Designing a minibinder against a type VI secretion amidase effector

An arginine juts from a helix near the start of the target chain, offering both a positive charge and a long, flat side chain to lie against. Around it are leucine-rich patches and loops with exposed backbone. The target is type VI secretion system amidase effector protein 4 from Bacteroidota, possibly just one domain of it, and the binder is a helical protein of 76 residues.

Target sequence: MALFDRLWTNLPTNLVFPCDQVRYQNQCAIRMSVALQKSEISVRDCPAVKCDFHLSEHNTIKHFLRAQELANWFKQSGLFGKTNIYERATLNKLGTRAVFSNRKGIIFIEDGWGPTDHIDLWNGQFIKNGGSDYLEKGVRIWFWDVLQKGLPGLDHCLIPDR

Starting binder sequence: MRYRDLAEEKAREIYEEGYEDYLDAYEDSGLSAEEKEAEARKMALNMLAFEIVYAKKRGNRELARALLRIRAEKKQ

A model of the two together, with the target as the first chain:
Amino acid sequence: MALFDRLWTNLPTNLVFPCDQVRYQNQCAIRMSVALQKSEISVRDCPAVKCDFHLSEHNTIKHFLRAQELANWFKQSGLFGKTNIYERATLNKLGTRAVFSNRKGIIFIEDGWGPTDHIDLWNGQFIKNGGSDYLEKGVRIWFWDVLQKGLPGLDHCLIPDR
Amino acid sequence: MRYRDLAEEKAREIYEEGYEDYLDAYEDSGLSAEEKEAEARKMALNMLAFEIVYAKKRGNRELARALLRIRAEKKQ
């Protein structure tokens, strides 16, 4: 299974609230945190602010609270390669759909709802937890291409080490 | 072909395909040719690292060892 497909499968839908819904109404970063960790991507070095609820879940799954802090970490760490940053004016000129059509990756929408951001996955046609209008939001869109392919033939033919 | 040889061959394919895919993805990025190659190489190595962790989690130590050998080879 390709890395993108693992991330997509592991990203909770917006009907799921992995953390305290009363304290954290916007959980896009928490959902991305779940997707990364369930996909076996190390978040050990991520400095983003974490929730302090559900201590047993913190020992298993860390909940990073802020989308901007996750995006900053992806940029600084190079974990997903080059950060492609598109200013709104550039997107308006090129056509937002033309820029993102047939690309798969992580998408971060900066200041799309006033000061509120969004972080999610883009599969070439859809944001998993957002409407079609989300690409028209924000002053900037940050994008990381996630192109890694898995080893599907070997996964099915392998005998567990005993 | 022995399983180890098959696993190493597939690991090399992941690296080479990943390198070319990211090189193509970065074509219009504004990076120099040297920068694009360095970034694509980094991502091809990261692909192997992701698969190593995934193989270990599934208990597939032979695949994890093959991936580790190829990652070490490509880092040189």

Every structure and outcome here is a computer prediction, and none comes from an experiment. Each mutant is built on and compared with the reference, the best design so far. Substitutions are always in the binder.

Q: E51->D: keep or toss, binding-wise?

A: Either; predicted binding is about the same, so the reference stays. In the binder's second helix, E51 forms a salt bridge with target R6 and a hydrogen bond to target Q148. The shorter aspartate retains the hydrogen bond but loses the bridge, while binder K57 gains one with target E40. That exchange may explain the even result.

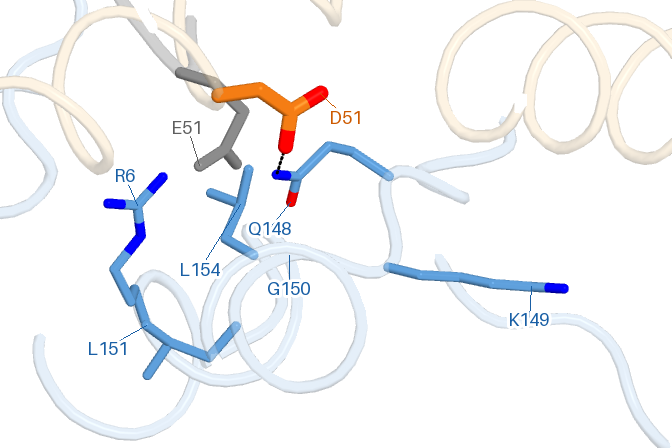
E51->D is shown near target R6 and Q148, with the old side chain gray, the new one orange and target residues blue. Only one of the repeated predictions is pictured each time, with dashes for its possible hydrogen bonds; the text goes by what most predictions agree on, which may be fewer bonds.

Q: In which direction does E39->F shift affinity for the target?

A: Upward; predicted affinity rises. E39, in the second helix, only grazes target G81 and K82, whereas phenylalanine rests against both. Glycine leaves the backbone exposed, which plausibly suits a flat ring. Binder K42, N46 and R58 also gain hydrogen bonds to the target's backbone. This mutant becomes the reference.

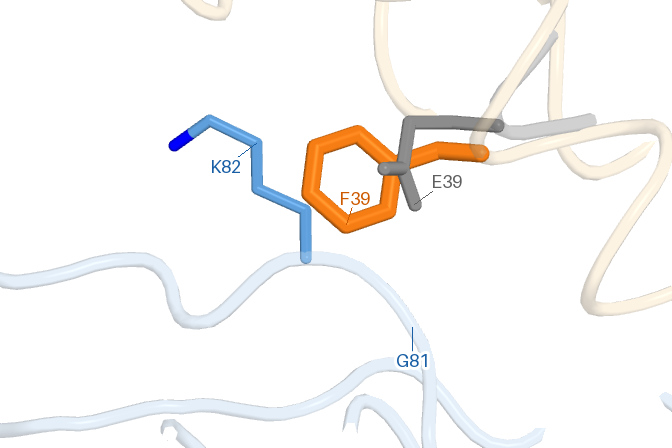
E39->F is shown beside target G81 and K82.

Q: Does S29->Y + F39->V make the binder bind the target better?

A: No, it is predicted to bind far worse. Binder S29, in the loop after the first helix, touches target K82, as does F39. The mutant has no reliable placement on the target, so its contacts cannot be read. Crowding the loop or removing the ring could each be responsible.

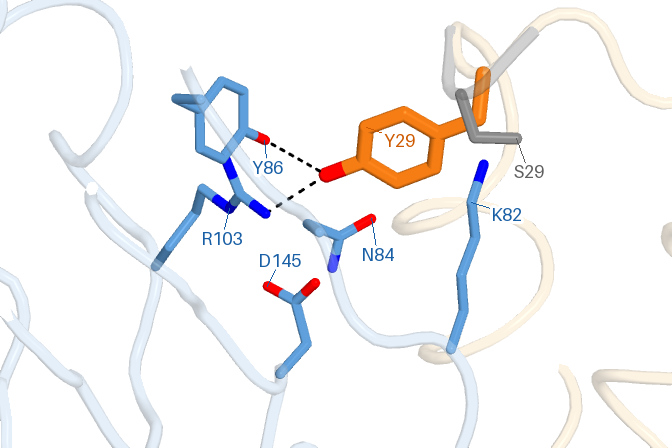
S29->Y is shown with target K82, N84 and Y86.

Q: Is the interaction likely to be reinforced by S29->W + E51->H?

A: No, it is likely to be severely undermined. A bulky ring replaces the serine beside target K82, and histidine removes the negative charge facing target R6. No trustworthy bound arrangement emerges, and the two effects cannot be separated.

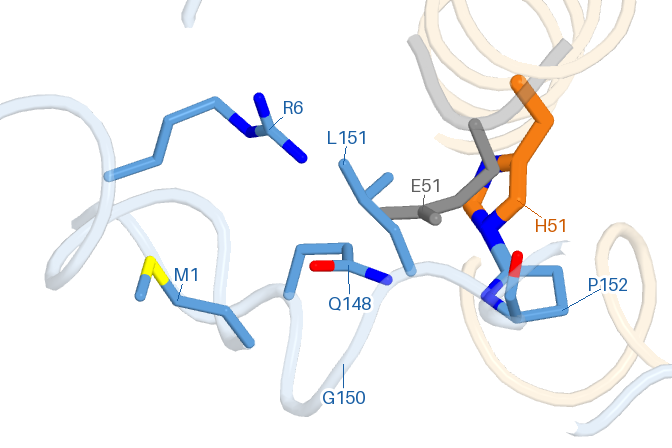
E51->H is shown near target R6 and Q148.

Q: Is this binder improved by D21->Q?

A: It appears not; predicted binding worsens. D21, in the first helix, forms a salt bridge with target K149. Neutral glutamine instead touches target L147 and hydrogen-bonds to the backbone of K149, which seems a poor trade for the charge pair.

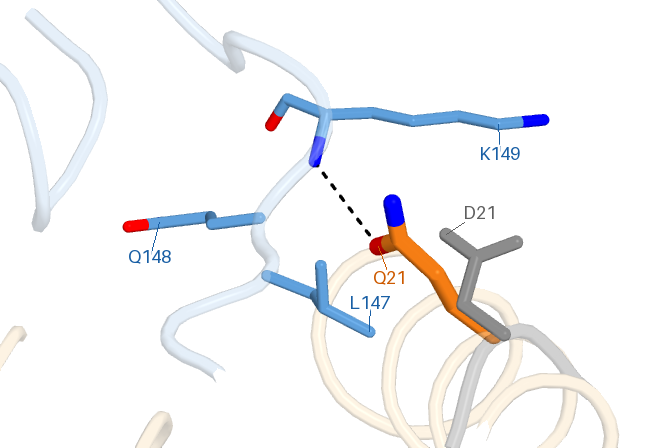
D21->Q is shown with target L147, Q148 and K149.

Q: E51->Q: keep or toss, binding-wise?

A: Toss; predicted binding is far worse. Glutamine is the size of glutamate but uncharged. It loses both the salt bridge with target R6 and the hydrogen bond to target Q148, and lies against target L154 instead. Since aspartate is tolerated without that bridge, the negative charge may matter more than the exact pairing.

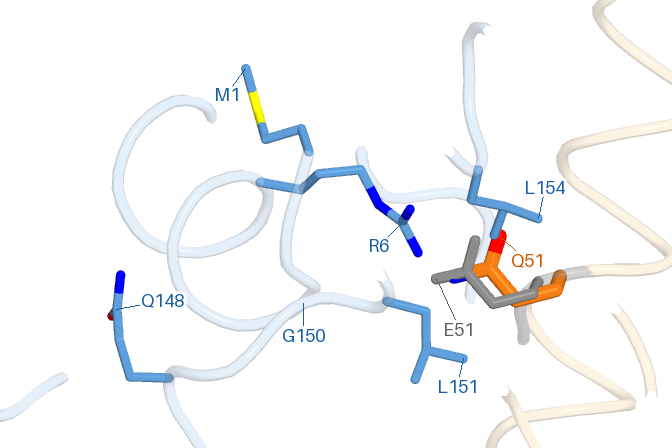
E51->Q is shown with target R6, Q148 and L154.

Q: In which direction does Y54->D shift affinity?

A: Downward; affinity likely drops steeply. Binder Y54, in the second helix, lies against target R6. An acid might seem a natural partner for arginine, yet the mutant finds no dependable position on the target. The ring probably supplies a broad contact surface that aspartate cannot.

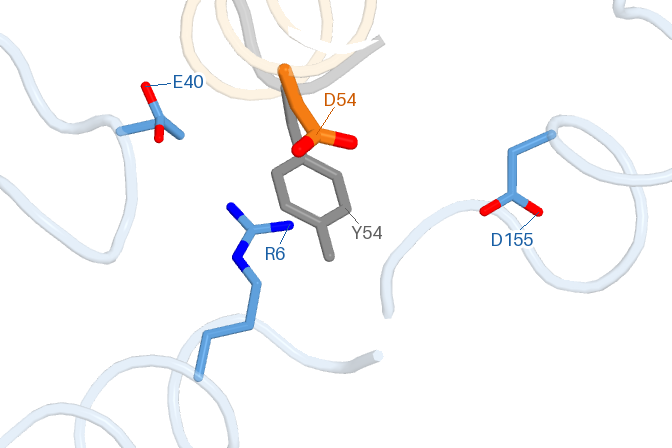
Y54->D is shown near target R6, E40 and D155.

Q: Does D21->S make the binder bind better?

A: No, it is predicted to bind far worse. Serine touches target L147 but gives up the salt bridge with target K149, and binder L6 and L67 lose contact with target leucines. Both neutral replacements at position 21 fare badly, which suggests that the charge is useful.

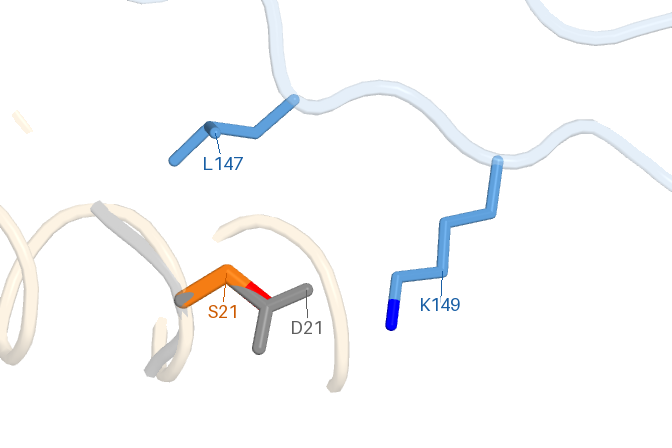
D21->S is shown beside target L147 and K149.

Q: Is the interaction likely to be reinforced by I14->V + V53->A?

A: Yes, it is likely to be greatly reinforced. Both side chains shrink yet keep their partners: position 14, in the first helix, meets target L151, and position 53, in the second, meets target E40. Binder F50 gains contact with target F80. Less bulk may let the helices settle closer, but the contacts explain little of so large a gain, and neither substitution can be credited alone. Both enter the reference.

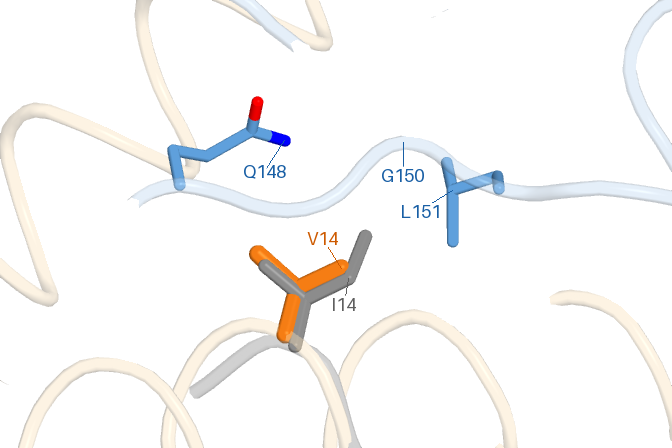
I14->V is shown with target Q148, G150 and L151.

Q: Is this binder improved by Y26->F?

A: It appears not; predicted binding is far worse. Y26, in the first helix, rests on target K82 and hydrogen-bonds to its backbone. Phenylalanine lacks only the hydroxyl, yet no convincing complex results. That hydrogen bond is probably an important anchor.

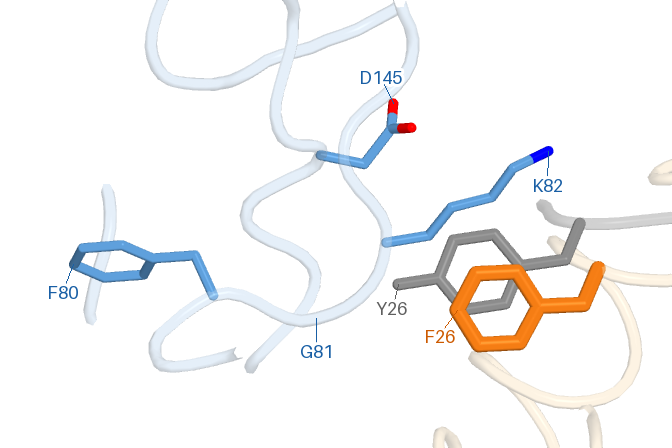
Y26->F is shown with target G81, K82 and D145.

Q: A25->V + F50->Y: keep or toss, binding-wise?

A: Toss; predicted binding worsens. Valine, in the first helix, makes fuller contact than alanine with target D145 and L147. Binder F50 sits among target L3, I41, L79 and F80; tyrosine adds a hydrogen bond to the L79 backbone but loses F80. Binder K42 and E51 lose hydrogen bonds too. Either added bulk or a hydroxyl in a greasy pocket could be the cause.

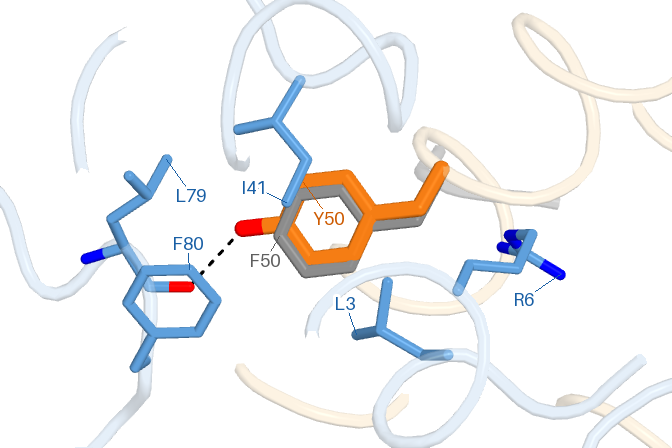
F50->Y is shown among target L3, I41, L79 and F80.

Q: In which direction does V14->F shift affinity?

A: Upward; affinity likely rises. Valine touches only target L151. Phenylalanine covers target Q148 as well, and its own backbone hydrogen-bonds to that residue. Binder E51 loses its hold on Q148, but the wider coverage apparently outweighs this. The mutant is the new reference.

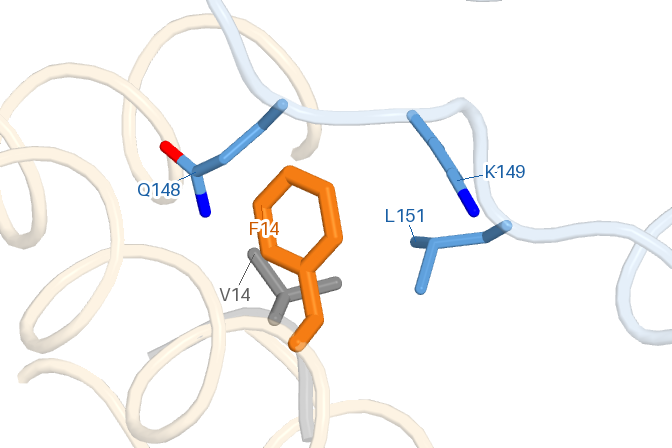
V14->F is shown beside target Q148, K149 and L151.

Q: Does F14->Y make the binder bind better?

A: No, predicted binding stays about the same, and F14 remains. Tyrosine makes the same contacts with target Q148 and L151, so the ring seems to do the work and the hydroxyl to add nothing.

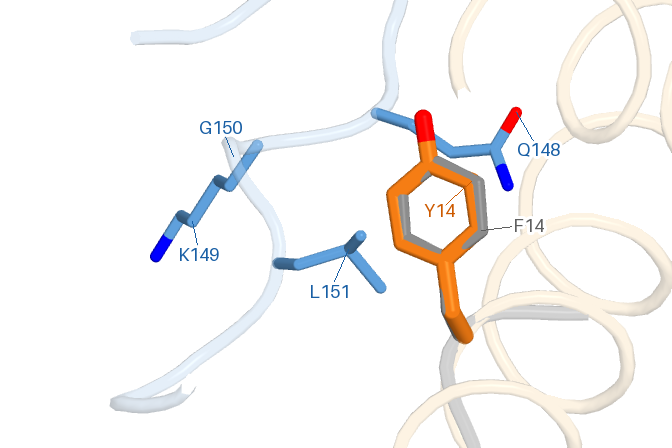
F14->Y is shown with target Q148 and L151.

Q: Is the interaction likely to be reinforced by Y54->D on the current reference?

A: No, it is likely undermined. This time the mutant does settle on the target, and aspartate touches target R6, though without a salt bridge. The loss is milder than before, but the small acid again looks like a poor stand-in for the ring.

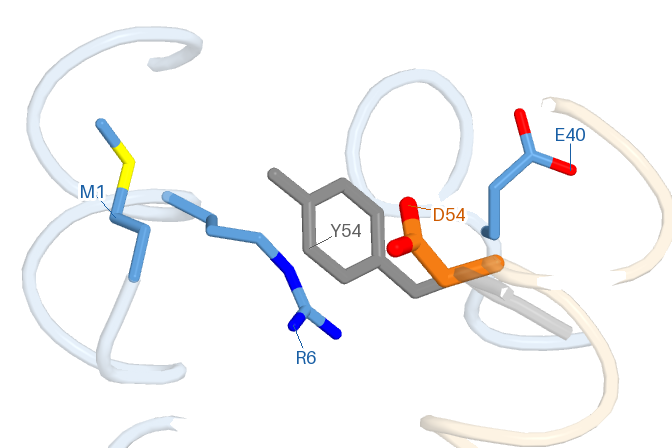
Y54->D is shown near target M1, R6 and E40.

Q: Is this binder improved by R58->Y?

A: It appears not; predicted binding worsens. R58, late in the second helix, forms a salt bridge with target D155. Tyrosine makes no lasting contact with the target, and binder Y3 loses target L158. Arginine's reach and charge probably help secure this edge of the interface.

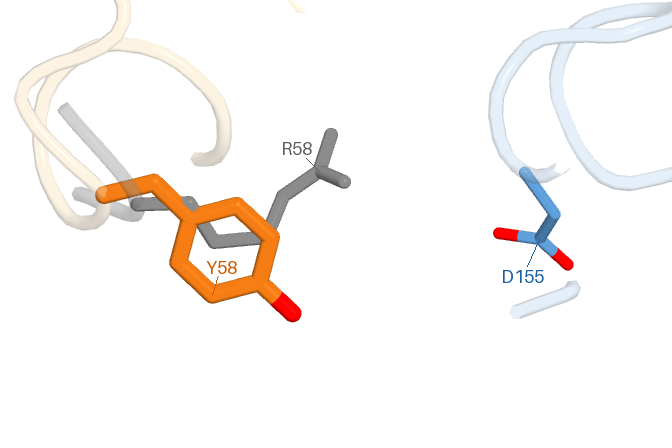
R58->Y is shown beside target D155.

Q: Y54->R + L67->P: keep or toss, binding-wise?

A: Toss; predicted binding is far worse. Arginine gains a salt bridge with target E40 but brings positive charge close to target R6. L67, in the third helix, rests against target L151, whereas proline merely brushes target L154 and may distort the helix. Binder R58 also loses its bridge with target D155. Either substitution could do the damage.

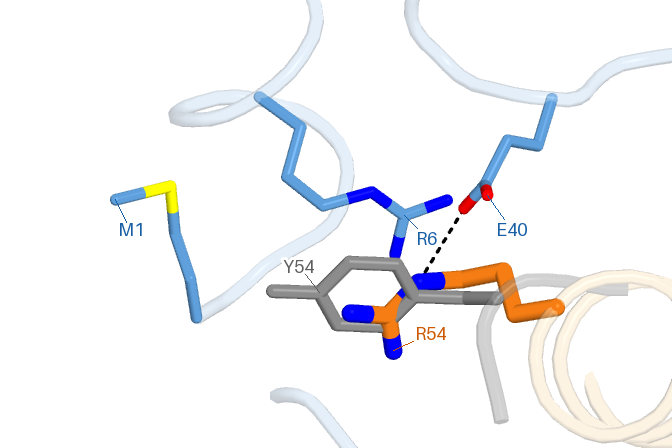
Y54->R is shown with target R6 and E40.

Q: In which direction does Y54->K shift affinity?

A: Downward; affinity likely drops sharply. Lysine replaces the ring's contact with a like charge near target R6, and the bridge from binder R58 to target D155 disappears again. Repulsion probably compounds the loss of the ring, since aspartate costs less on the same reference.

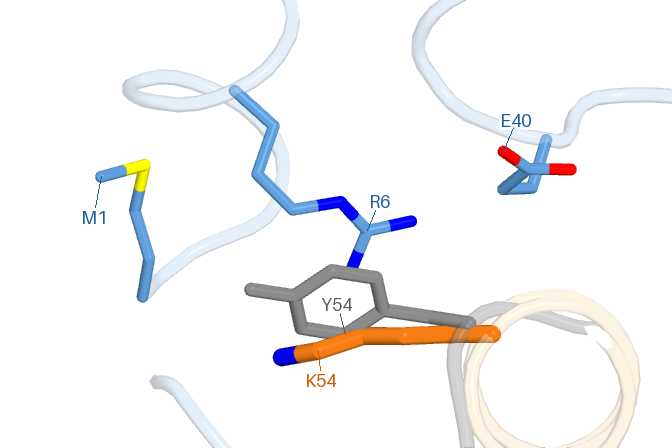
Y54->K is shown near target R6 and E40.

Q: Does F14->N make the binder bind better?

A: No, it is predicted to bind worse. Asparagine still touches target L151 but loses the contact and backbone hydrogen bond with target Q148. Binder E51 regains Q148, much as it held it alongside valine, but that apparently does not make up for the ring.

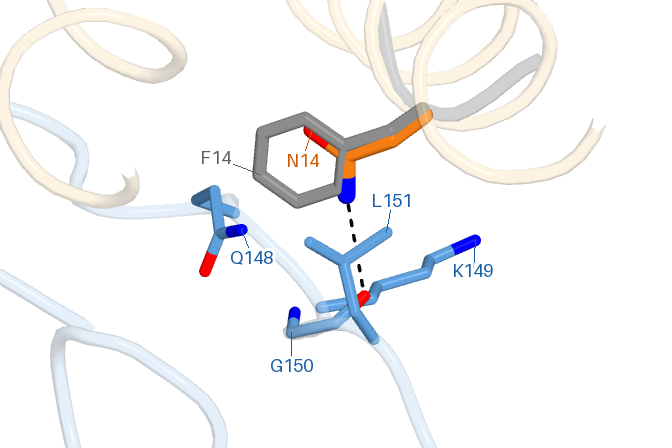
F14->N is shown with target Q148 and L151.

The best design overall is the reference established by V14->F. Relative to the start it carries I14->F + E39->F + V53->A, and it is predicted to bind far better, with a confidently modelled interface.

Final binder sequence: MRYRDLAEEKAREFYEEGYEDYLDAYEDSGLSAEEKEAFARKMALNMLAFEIAYAKKRGNRELARALLRIRAEKKQ

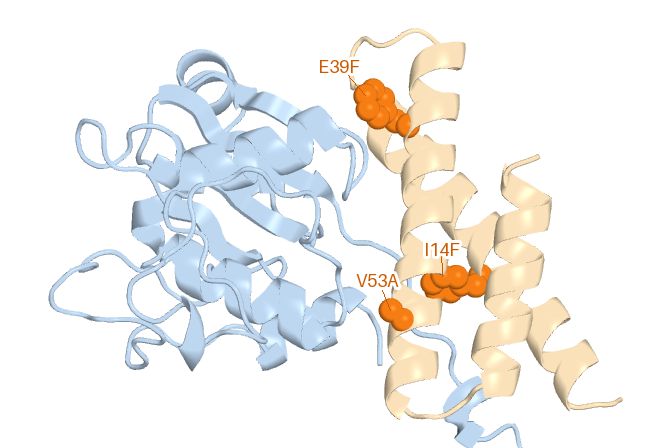
The whole final complex is shown with the target pale blue, the binder pale orange and the side chains that differ from the start as orange spheres.

For this target, the predictions favor aromatic rings at several binder positions: phenylalanine or tyrosine at 14 over target Q148 and L151, phenylalanine at 39 against target G81 and K82, and tyrosine at 54 against target R6. Position 26 calls for tyrosine, whose hydroxyl can reach the target's K82 backbone. Binder F50 fills the hydrophobic pocket around target L79 and F80, and a small alanine at 53 fits beside target E40, though neither is tested alone.

They also favor an acid at binder position 51 near target R6, arginine at 58 facing target D155, and aspartate at 21, although its bridge to target K149 is not evident in the final model. The changes to avoid are neutralizing those charges, shrinking the rings, and putting a charge at 54, especially a positive one. Bulky rings at 29 and proline at 67 are suspect as well, but are seen only alongside other substitutions.